# Reshaping a nanobody against the Kangiella protein GJS41_04685

The starting design is a nanobody that lies against a helix and a nearby loop of its target, the UPF0102 protein GJS41_04685 from an unclassified Kangiella. Every structure and binding effect described here is predicted by computer, not measured.

Target sequence: MEKDSQAIGQVAEAWCKDYLCTKGLQFVEQNYHSRFGEIDLIFLDCNSDPETLVFVEVRYRANSDYGTGSETVTIYKQQKLIKTAQVFLQKERGFLNYNARFDVVSISSANDNKESFEADWQSNAFQANAW

Starting design: EVQLVESGGGLVQPGGSLRLSCAASGGTFSTDFDGWFRQAPGKEREFVAAILWNPMIRAYADSVKGRFTISADNSKNTAYLQMNSLKPEDTAVYYCAKFDKDGNGDWGQGTLVTVSS

The two are predicted to dock like this:
Amino acid sequence: MEKDSQAIGQVAEAWCKDYLCTKGLQFVEQNYHSRFGEIDLIFLDCNSDPETLVFVEVRYRANSDYGTGSETVTIYKQQKLIKTAQVFLQKERGFLNYNARFDVVSISSANDNKESFEADWQSNAFQANAW
Amino acid sequence: EVQLVESGGGLVQPGGSLRLSCAASGGTFSTDFDGWFRQAPGKEREFVAAILWNPMIRAYADSVKGRFTISADNSKNTAYLQMNSLKPEDTAVYYCAKFDKDGNGDWGQGTLVTVSS
């Protein structure tokens, strides 16, 4: 079970990276660590004005989890993501003129006999209370 | 009781190629995706490649993109990992896994790949 969960998470992140690239985002970094936490994926949205740095949390949603509330990112996780994003921005001063946002992408198996993966991409899923 | 058996591992020189196979037997299993993972001595197991079904989508770890190709022959219940331009860093035990829609996986026993001169 623990072995399966870690493996699935890695597949979901790899899939999500390619998925977001097909949607026109430019890949910047993955698995960015700080003492506060980790950000799964970091992208640049060059089509927005001003251009926007996108911090992405990837989640895999099993069929048994559907509709339970486990689809949401907890307040504690949001705080860790925000702090980690702040560390990234302090180190990567080249992004000072960019907007920043936090997205959540939930990946699940399709349930309707089509046997494909689905992405539920929530742009701007939560906001920093204070930067 | 699905059983997965990896084969095709061995010793190869840097720049060489190997093809790993993962044969499934022991029943019918509804598979959402097939995956390859590897574990080097003293390291955590890491993702290598996956093939997701319907529609067929392939995903790869950055460290192997352009060098490794995942494929499958469903008539033989077999998944493959073609490994080209092998490097010493690719040395590891390689595991295949098959996962259903609920996230339950079956894993093979592993096959050792050693890349050394």
């Amino acid at each position: 079970m623990e072995k399966d969960s870690q493996a699935i998470g890695q597949v979901a992140e790899a899939w999500c990276k390619d998925y977001l690239c097909t949607k026109g985002l430019q890949f910047v970094e993955q698995n960015y660590h700080s003492r506060f936490g980790e950000i799964d994926l970091i992208f640049l949205d060059c089509n927005s004005d001003p251009e926007t740095l996108v911090f992405v949390e990837v989640r895999y949603r099993a069929n048994s989890d559907y509709g339970t509330g486990s689809e949401t990112v907890t307040i504690y996780k949001q705080q860790k993501l925000i702090k980690t994003a702040q560390v990234f921005l302090q180190k990567e001063r080249g992004f000072l003129n960019y907007n920043a946002r936090f997205d959540v992408v939930s990946i699940s198996s399709a349930n309707d006999n089509k046997e494909s993966f689905e992405a539920d991409w929530q742009s701007n899923a939560f906001q920093a209370n204070a930067w | 009781e699905v059983q997965l058996v990896e084969s095709g591992g061995g010793l190869v020189q840097p720049g060489g190629s190997l093809r790993l196979s993962c044969a499934a037997s022991g029943g019918t299993f509804s598979t959402d995706f097939d995956g390859w993972f590897r574990q080097a001595p003293g390291k955590e197991r890491e993702f290598v490649a996956a093939i997701l079904w319907n529609p067929m989508i392939r995903a790869y770890a950055d460290s192997v993109k352009g060098r490794f190709t995942i494929s499958a022959d469903n008539s033989k219940n077999t998944a493959y990992l073609q490994m080209n331009s092998l490097k010493p860093e690719d040395t590891a035990v390689y595991y295949c896994a098959k996962f259903d829609k609920d996230g339950n996986g079956d894993w093979g026993q592993g096959t050792l790949v050693t890349v050394s001169s």

Numbering is sequential along each chain, with no antibody scheme. The binder's framework residues Phe37, Phe47 and Trp107 cover the target helix from Lys3 to Ala14, while its Asp62 and Lys65 form salt bridges with target Lys17 and Asp18. Among the binding loops, CDR1 and CDR2 meet the target loop from Ser109 to Phe117, and CDR3 meets target Asp4 and Ile8. Each round modifies the best design so far, called the reference.

## Round 1: Asp32Arg + Pro55Ser

In CDR1, Asp32 hydrogen-bonds to target Ser109; in CDR2, Pro55 rests on target Ser116. The pair of substitutions ranks higher and enters the reference.

Arg32 lies against target Ser109 and hydrogen-bonds to its backbone, and Ser55 does likewise with target Glu115. Both side chains donate hydrogen bonds, which may suit a loop's exposed carbonyls, but their contributions cannot be separated.

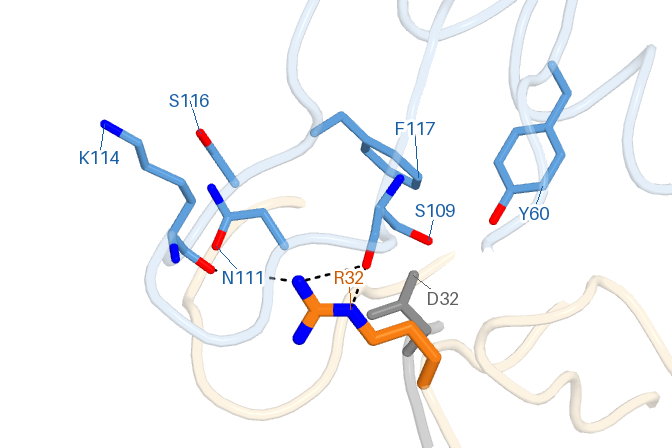
Asp32Arg near target Ser109 and Asn111, with the old side chain gray, the new one orange and target residues blue. Only one of the repeated predictions is pictured each time, with dashes for its possible hydrogen bonds; the description keeps to bonds found in a majority of the models.

## Round 2: Leu52Pro + Gly105Arg

Leu52 in CDR2 touches target Ser116 and Phe117, and the backbone of Gly105 in CDR3 hydrogen-bonds to target Asp4. The predicted effect is strongly negative, and the reference stands.

No reliable bound arrangement emerges. Proline may distort CDR2, or arginine may crowd the helix.

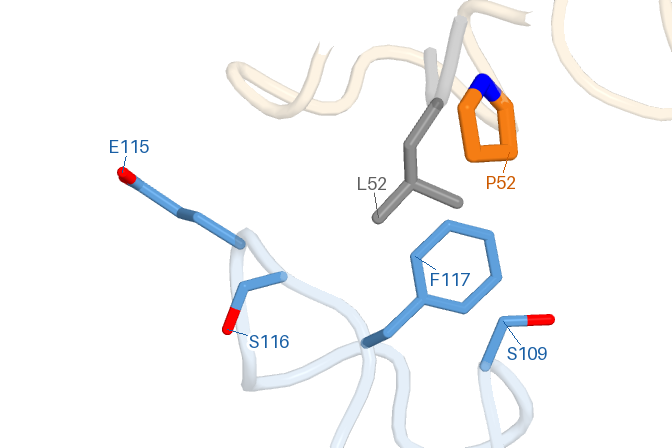
Leu52Pro, overlaid on the earlier pose, near target Ser116 and Phe117.

## Round 3: Arg32Gly + Gly105Tyr

Binder Arg32 engages target Ser109, while binder Gly105 bonds to target Asp4. This variant comes out far behind in the prediction and is dropped.

Its placement on the target is uncertain. Either the missing side chain at 32 or the added bulk at 105 could be responsible.

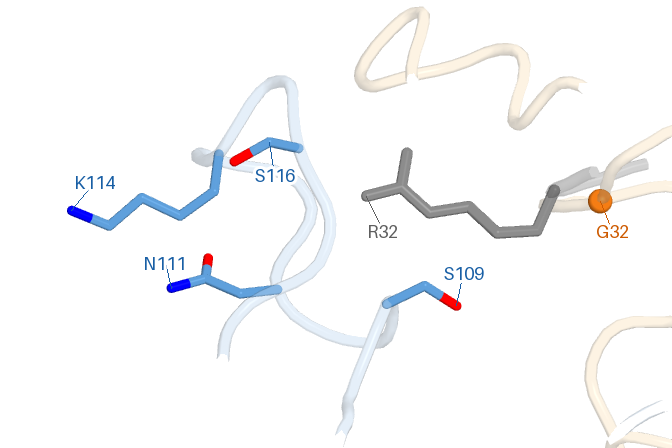
Arg32Gly, overlaid on the earlier pose, near target Ser109 and Asn111.

## Round 4: Arg32Tyr

The binder arginine that contacts target Ser109 now changes alone. The substitution is predicted to diminish binding sharply, so Arg32 stays.

Without a trustworthy pose, there are no new contacts to inspect. In this reference, the arginine appears to supply something that tyrosine cannot replace.

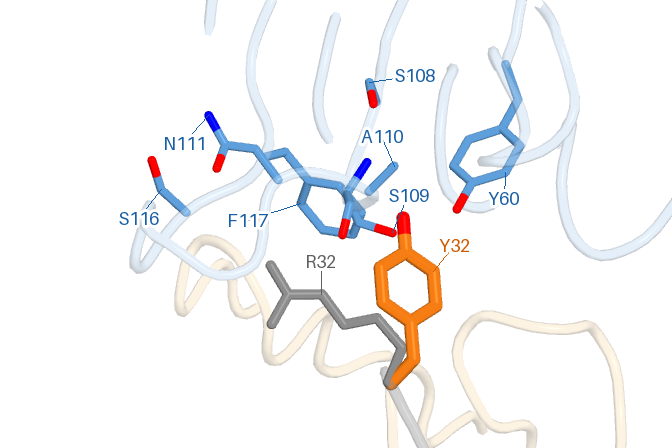
Arg32Tyr, overlaid on the earlier pose, near target Ser109, Ala110 and Phe117.

## Round 5: Gly103Tyr

Gly103 in CDR3 only grazes target Asp4 and Ile8. The variant ranks far lower and is set aside.

The complex cannot be modelled with confidence, leaving the cause open. The ring or its hydroxyl may be hard to accommodate in this version of the binder.

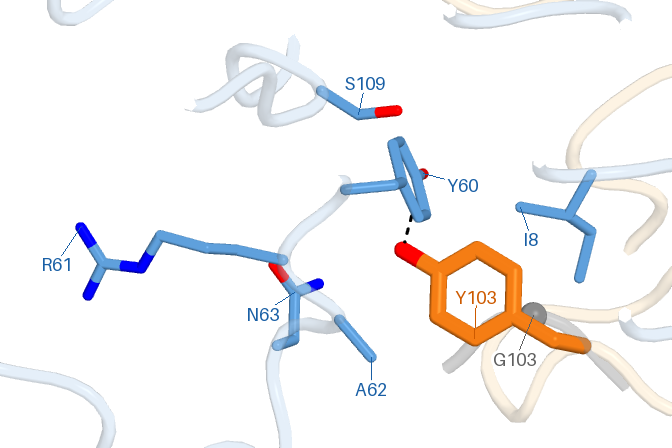
Gly103Tyr near target Ile8, Tyr60, Arg61 and Ala62.

## Round 6: Leu52Trp

Binder Leu52 sits against target Ser116 and Phe117. Tryptophan is predicted to boost binding greatly and is carried forward.

Trp52 keeps those contacts and reaches target Val11. Its broad ring probably fills the hydrophobic space between helix and loop more completely. Nearby, binder Phe33 gains contact with target Phe117, and binder Arg32 moves its hydrogen bond to the backbone of target Ala110.

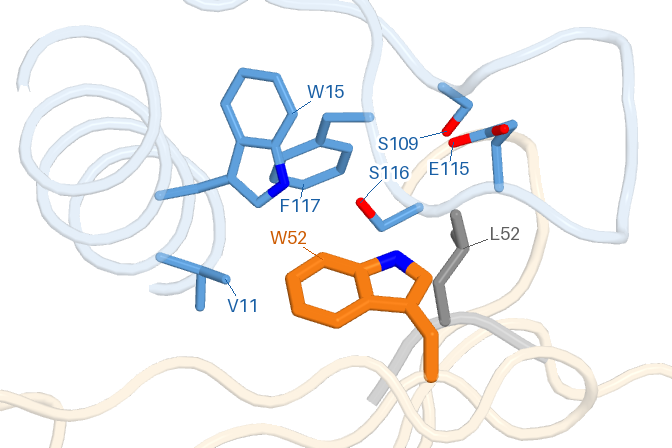
Leu52Trp among target Val11, Trp15, Ser116 and Phe117.

## Round 7: Arg32Tyr + Lys101Arg

Binder Arg32 now bonds to target Ala110 and touches Asn113, while Lys101 in CDR3 bonds through its backbone to target Ser109. The pair comes out ahead in the prediction and joins the reference.

Tyr32 nestles against target Ser109 and Phe117 and hydrogen-bonds to the backbones of Ala110 and Ser116. Binder Arg101 keeps the backbone bond, leans on target Ser109 and bonds to the Ala110 backbone. The contrast with round 4 suggests that tyrosine needs support from Trp52, Arg101 or both.

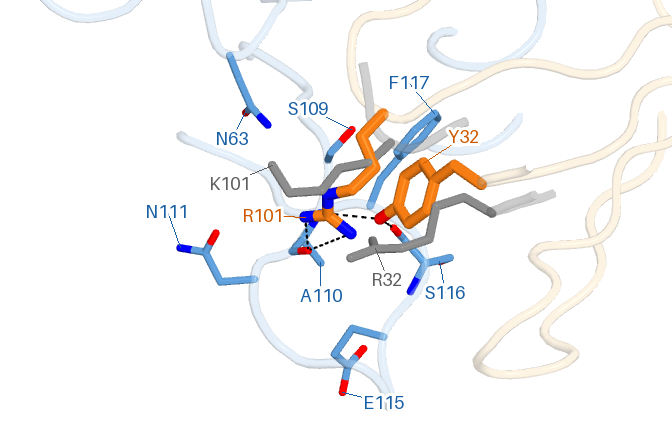
Arg32Tyr + Lys101Arg beside target Ser109, Ala110, Ser116 and Phe117.

## Round 8: Ile57Ser + Gly105Leu

Ile57 in CDR2 rests on target Glu115 and Ser116, and binder Gly105 bonds to target Asp4. The combination is predicted to be very harmful and is not kept.

The binder shifts, with Ser57 hydrogen-bonding to target Asp18 and Leu105 pressing on target Ala7 and Ile8. Binder Tyr32 loses its bonds to the target loop, a loss that may outweigh the new contacts.

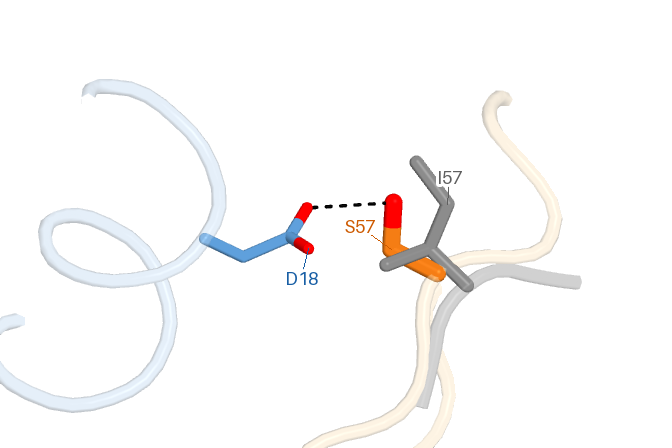
Ile57Ser near target Asp18, with the old binder overlaid on the new pose.

## Round 9: Gly105Leu

Binder Gly105, with its backbone bond to target Asp4, is replaced on its own. The variant ranks far lower, leaving the reference unchanged.

Leu105 again meets target Ala7 and Ile8, the binder again moves, and Tyr32 loses the same bonds. Leucine alone is thus enough to cause the disruption, probably because making room for it pulls the binder out of register with the loop.

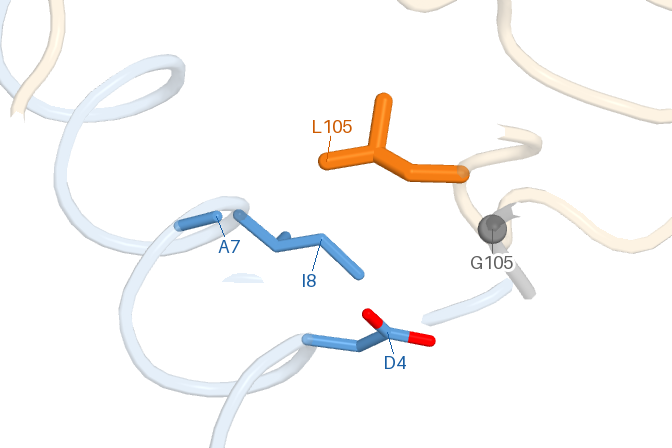
Gly105Leu beside target Asp4, Ala7 and Ile8.

## Round 10: Tyr32Arg + Trp52Phe

Binder Tyr32 grips the target loop, while Trp52 spans target Val11, Trp15, Ser116 and Phe117. The predicted effect is large and negative, so neither substitution is retained.

No dependable pose results. The smaller ring may bridge helix and loop poorly, but earlier references managed with Arg32 and Leu52, so size alone is an incomplete explanation.

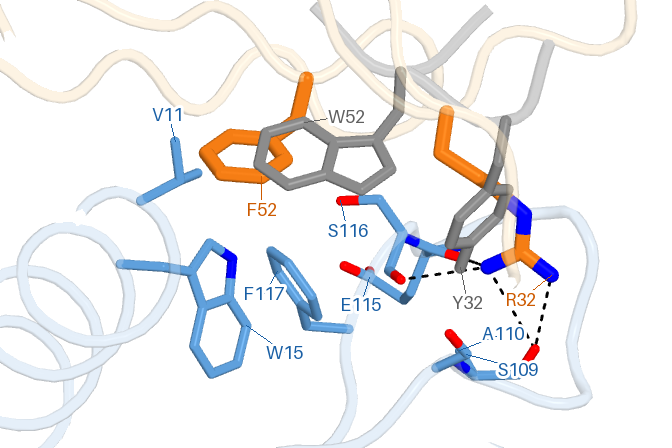
Tyr32Arg + Trp52Phe near target Val11, Trp15, Ser109 and Phe117.

## Round 11: Ile57Gly + Gly103Phe

Binder Ile57 contacts target Glu115 and Ser116, whereas Gly103 just brushes target Asp4, Ile8 and Tyr60. The pair is predicted to be helpful, and both substitutions are adopted.

Gly57 makes little contact, but Phe103 settles among target Ile8, Tyr60, Arg61, Ala62, Ser108 and Phe117. Binder Trp52, Asn54 and Ser55 also gain hydrogen bonds to the target loop. Filling this pocket is a plausible benefit, though a more flexible CDR2 may contribute too. The different result with tyrosine in round 5 could reflect its hydroxyl or the different surrounding sequence.

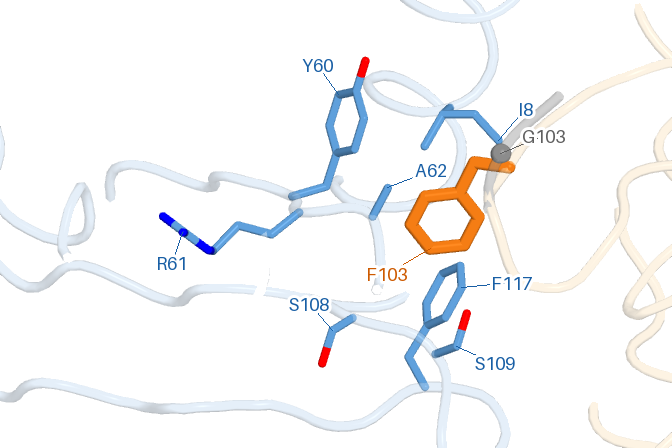
Gly103Phe among target Ile8, Tyr60, Arg61, Ala62, Ser108 and Phe117.

## Round 12: Tyr32Gly + Phe33Leu

In CDR1, Tyr32 holds the target loop and Phe33 touches target Ile8, Val11 and Phe117. The changes are predicted to diminish binding greatly and are discarded.

Gly32 has no consistent contact, Leu33 scarcely reaches the old partners, and binder Asn54 and Ser55 lose hydrogen bonds. The CDR1 rings may both cover the target and steady its loop against CDR2.

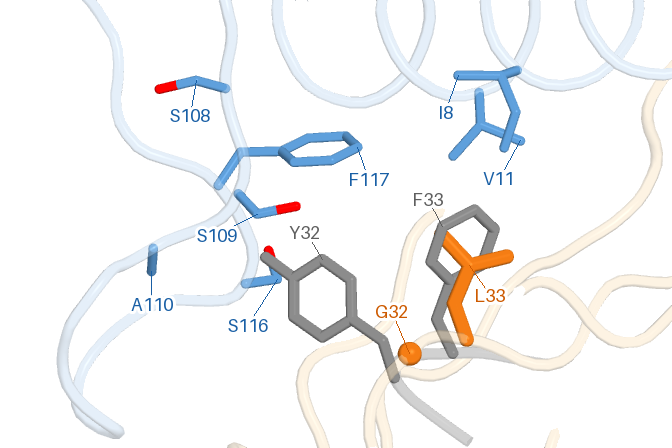
Tyr32Gly + Phe33Leu near target Ile8, Val11, Ser109 and Phe117.

## Round 13: Asn54Arg + Gly105Ser

Asn54 in CDR2 bonds to the backbones of target Asp112 and Glu115, and binder Gly105 to target Asp4. The pair is predicted to be harmless but brings no clear gain, so the reference stays.

Arg54 lies on target Asn113, and Ser105 only skims the target's N-terminus. New interactions, including a salt bridge from binder Arg45 to target Asp4, may offset the lost bonds. Smallness at 105 seems to matter more than glycine's hydrogen bond.

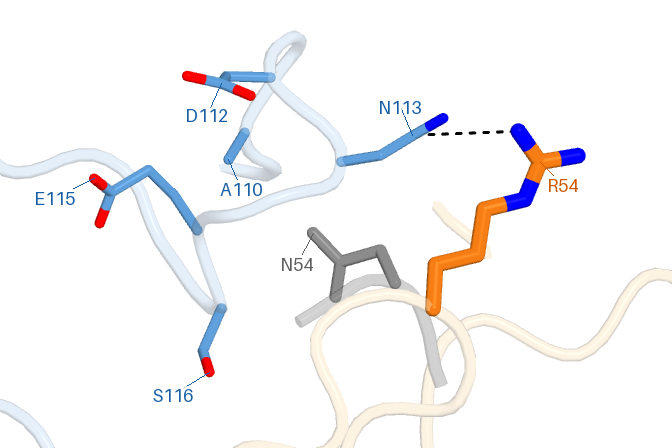
Asn54Arg beside target Asp112, Asn113 and Glu115.

## Round 14: Phe33Met + Gly57Ala

Binder Phe33 contacts target Ile8, Val11 and Phe117, while Gly57 hardly reaches target Ser116. The variant ranks lower and is not carried forward.

Met33 retains only target Val11, and Ala57 is as peripheral as glycine. Binder Tyr32 and Phe99 also lose some packing. Removing the ring is the likelier cause, although neither substitution is tested alone.

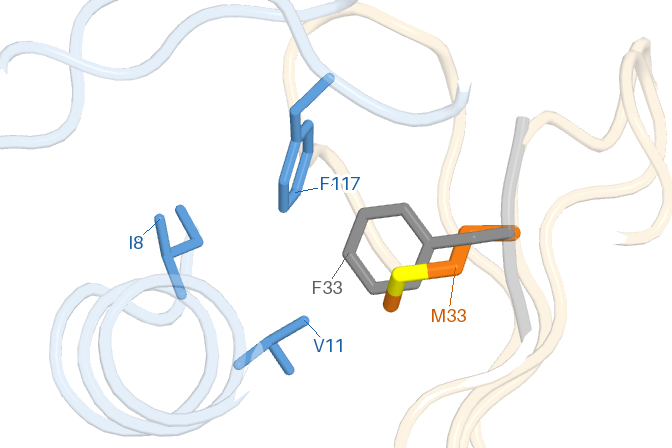
Phe33Met beside target Ile8, Val11 and Phe117.

## Round 15: Asp102Glu + Asn104Leu

In CDR3, Asp102 lightly touches target Ala62, Asn63 and Ser64, and Asn104 grazes target Asp4. The prediction comes out about level, and the reference is retained.

Glu102 hydrogen-bonds to the side chain and backbone of target Ser64, while Leu104 remains marginal. Bonds at the interface edge may add little because water competes for the same groups.

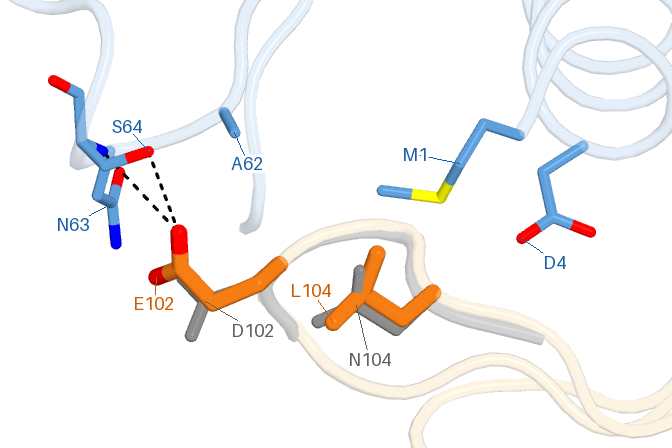
Asp102Glu + Asn104Leu near target Asp4, Ala62, Asn63 and Ser64.

## Round 16: Phe99Leu

Phe99 in CDR3 lies against target Asp4 and Ile8. Leucine comes out behind in the prediction, so phenylalanine stays.

Leu99 makes only faint contact with target Ile8. Binder Gly105 loses its bond to target Asp4, and Trp107 its contact with target Lys3, suggesting that the ring helps seat its neighbors on the helix.

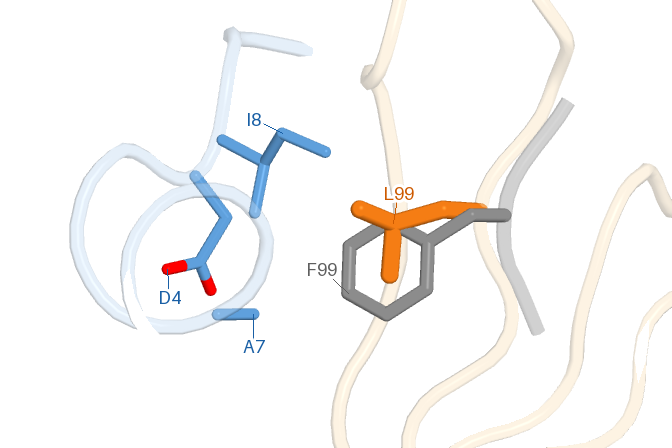
Phe99Leu beside target Asp4, Ala7 and Ile8.

## The resulting design

The best design is the reference from round 11, which ranks far higher than the start in the prediction. It carries Asp32Tyr + Leu52Trp + Pro55Ser + Ile57Gly + Lys101Arg + Gly103Phe, and its interface is modelled with confidence.

Final design: EVQLVESGGGLVQPGGSLRLSCAASGGTFSTYFDGWFRQAPGKEREFVAAIWWNSMGRAYADSVKGRFTISADNSKNTAYLQMNSLKPEDTAVYYCAKFDRDFNGDWGQGTLVTVSS

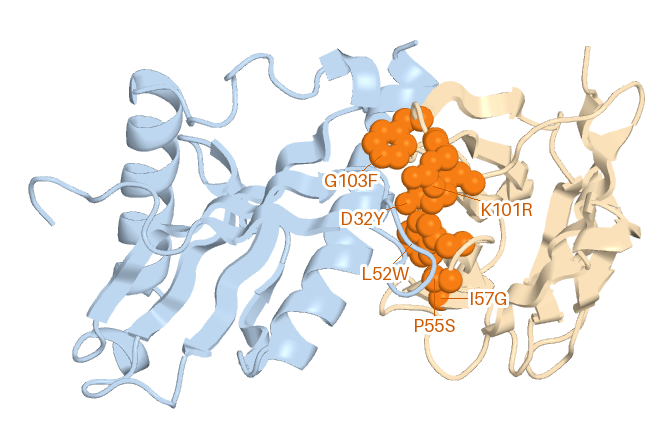
The whole final complex, with the target pale blue, the binder pale orange and side chains that differ from the start as orange spheres.

## What this target wants from a binder

The predictions favor aromatic side chains around target Ile8, Val11 and Phe117. Single substitutions support binder Trp52 and Phe99, while the case for Tyr32, Phe33 and Phe103 rests on paired changes. Along the target loop, the favored designs offer hydrogen bonds, mostly to backbone, from binder Tyr32, Asn54, Ser55 and Arg101. The framework rings on the helix and the salt bridges to target Lys17 and Asp18 persist, though no substitution tests them.

The predictions also favor a small residue, glycine or possibly serine, at binder position 105, and they tolerate the changes tried at 54, 102 and 104. They argue against bulk at 105, against stripping the central rings, and against gaining helix contacts at the expense of the loop. Ring choice depends on context: Tyr32 is favored only in designs that also have Trp52 and Arg101, and Tyr103 is disfavored in the one setting tried.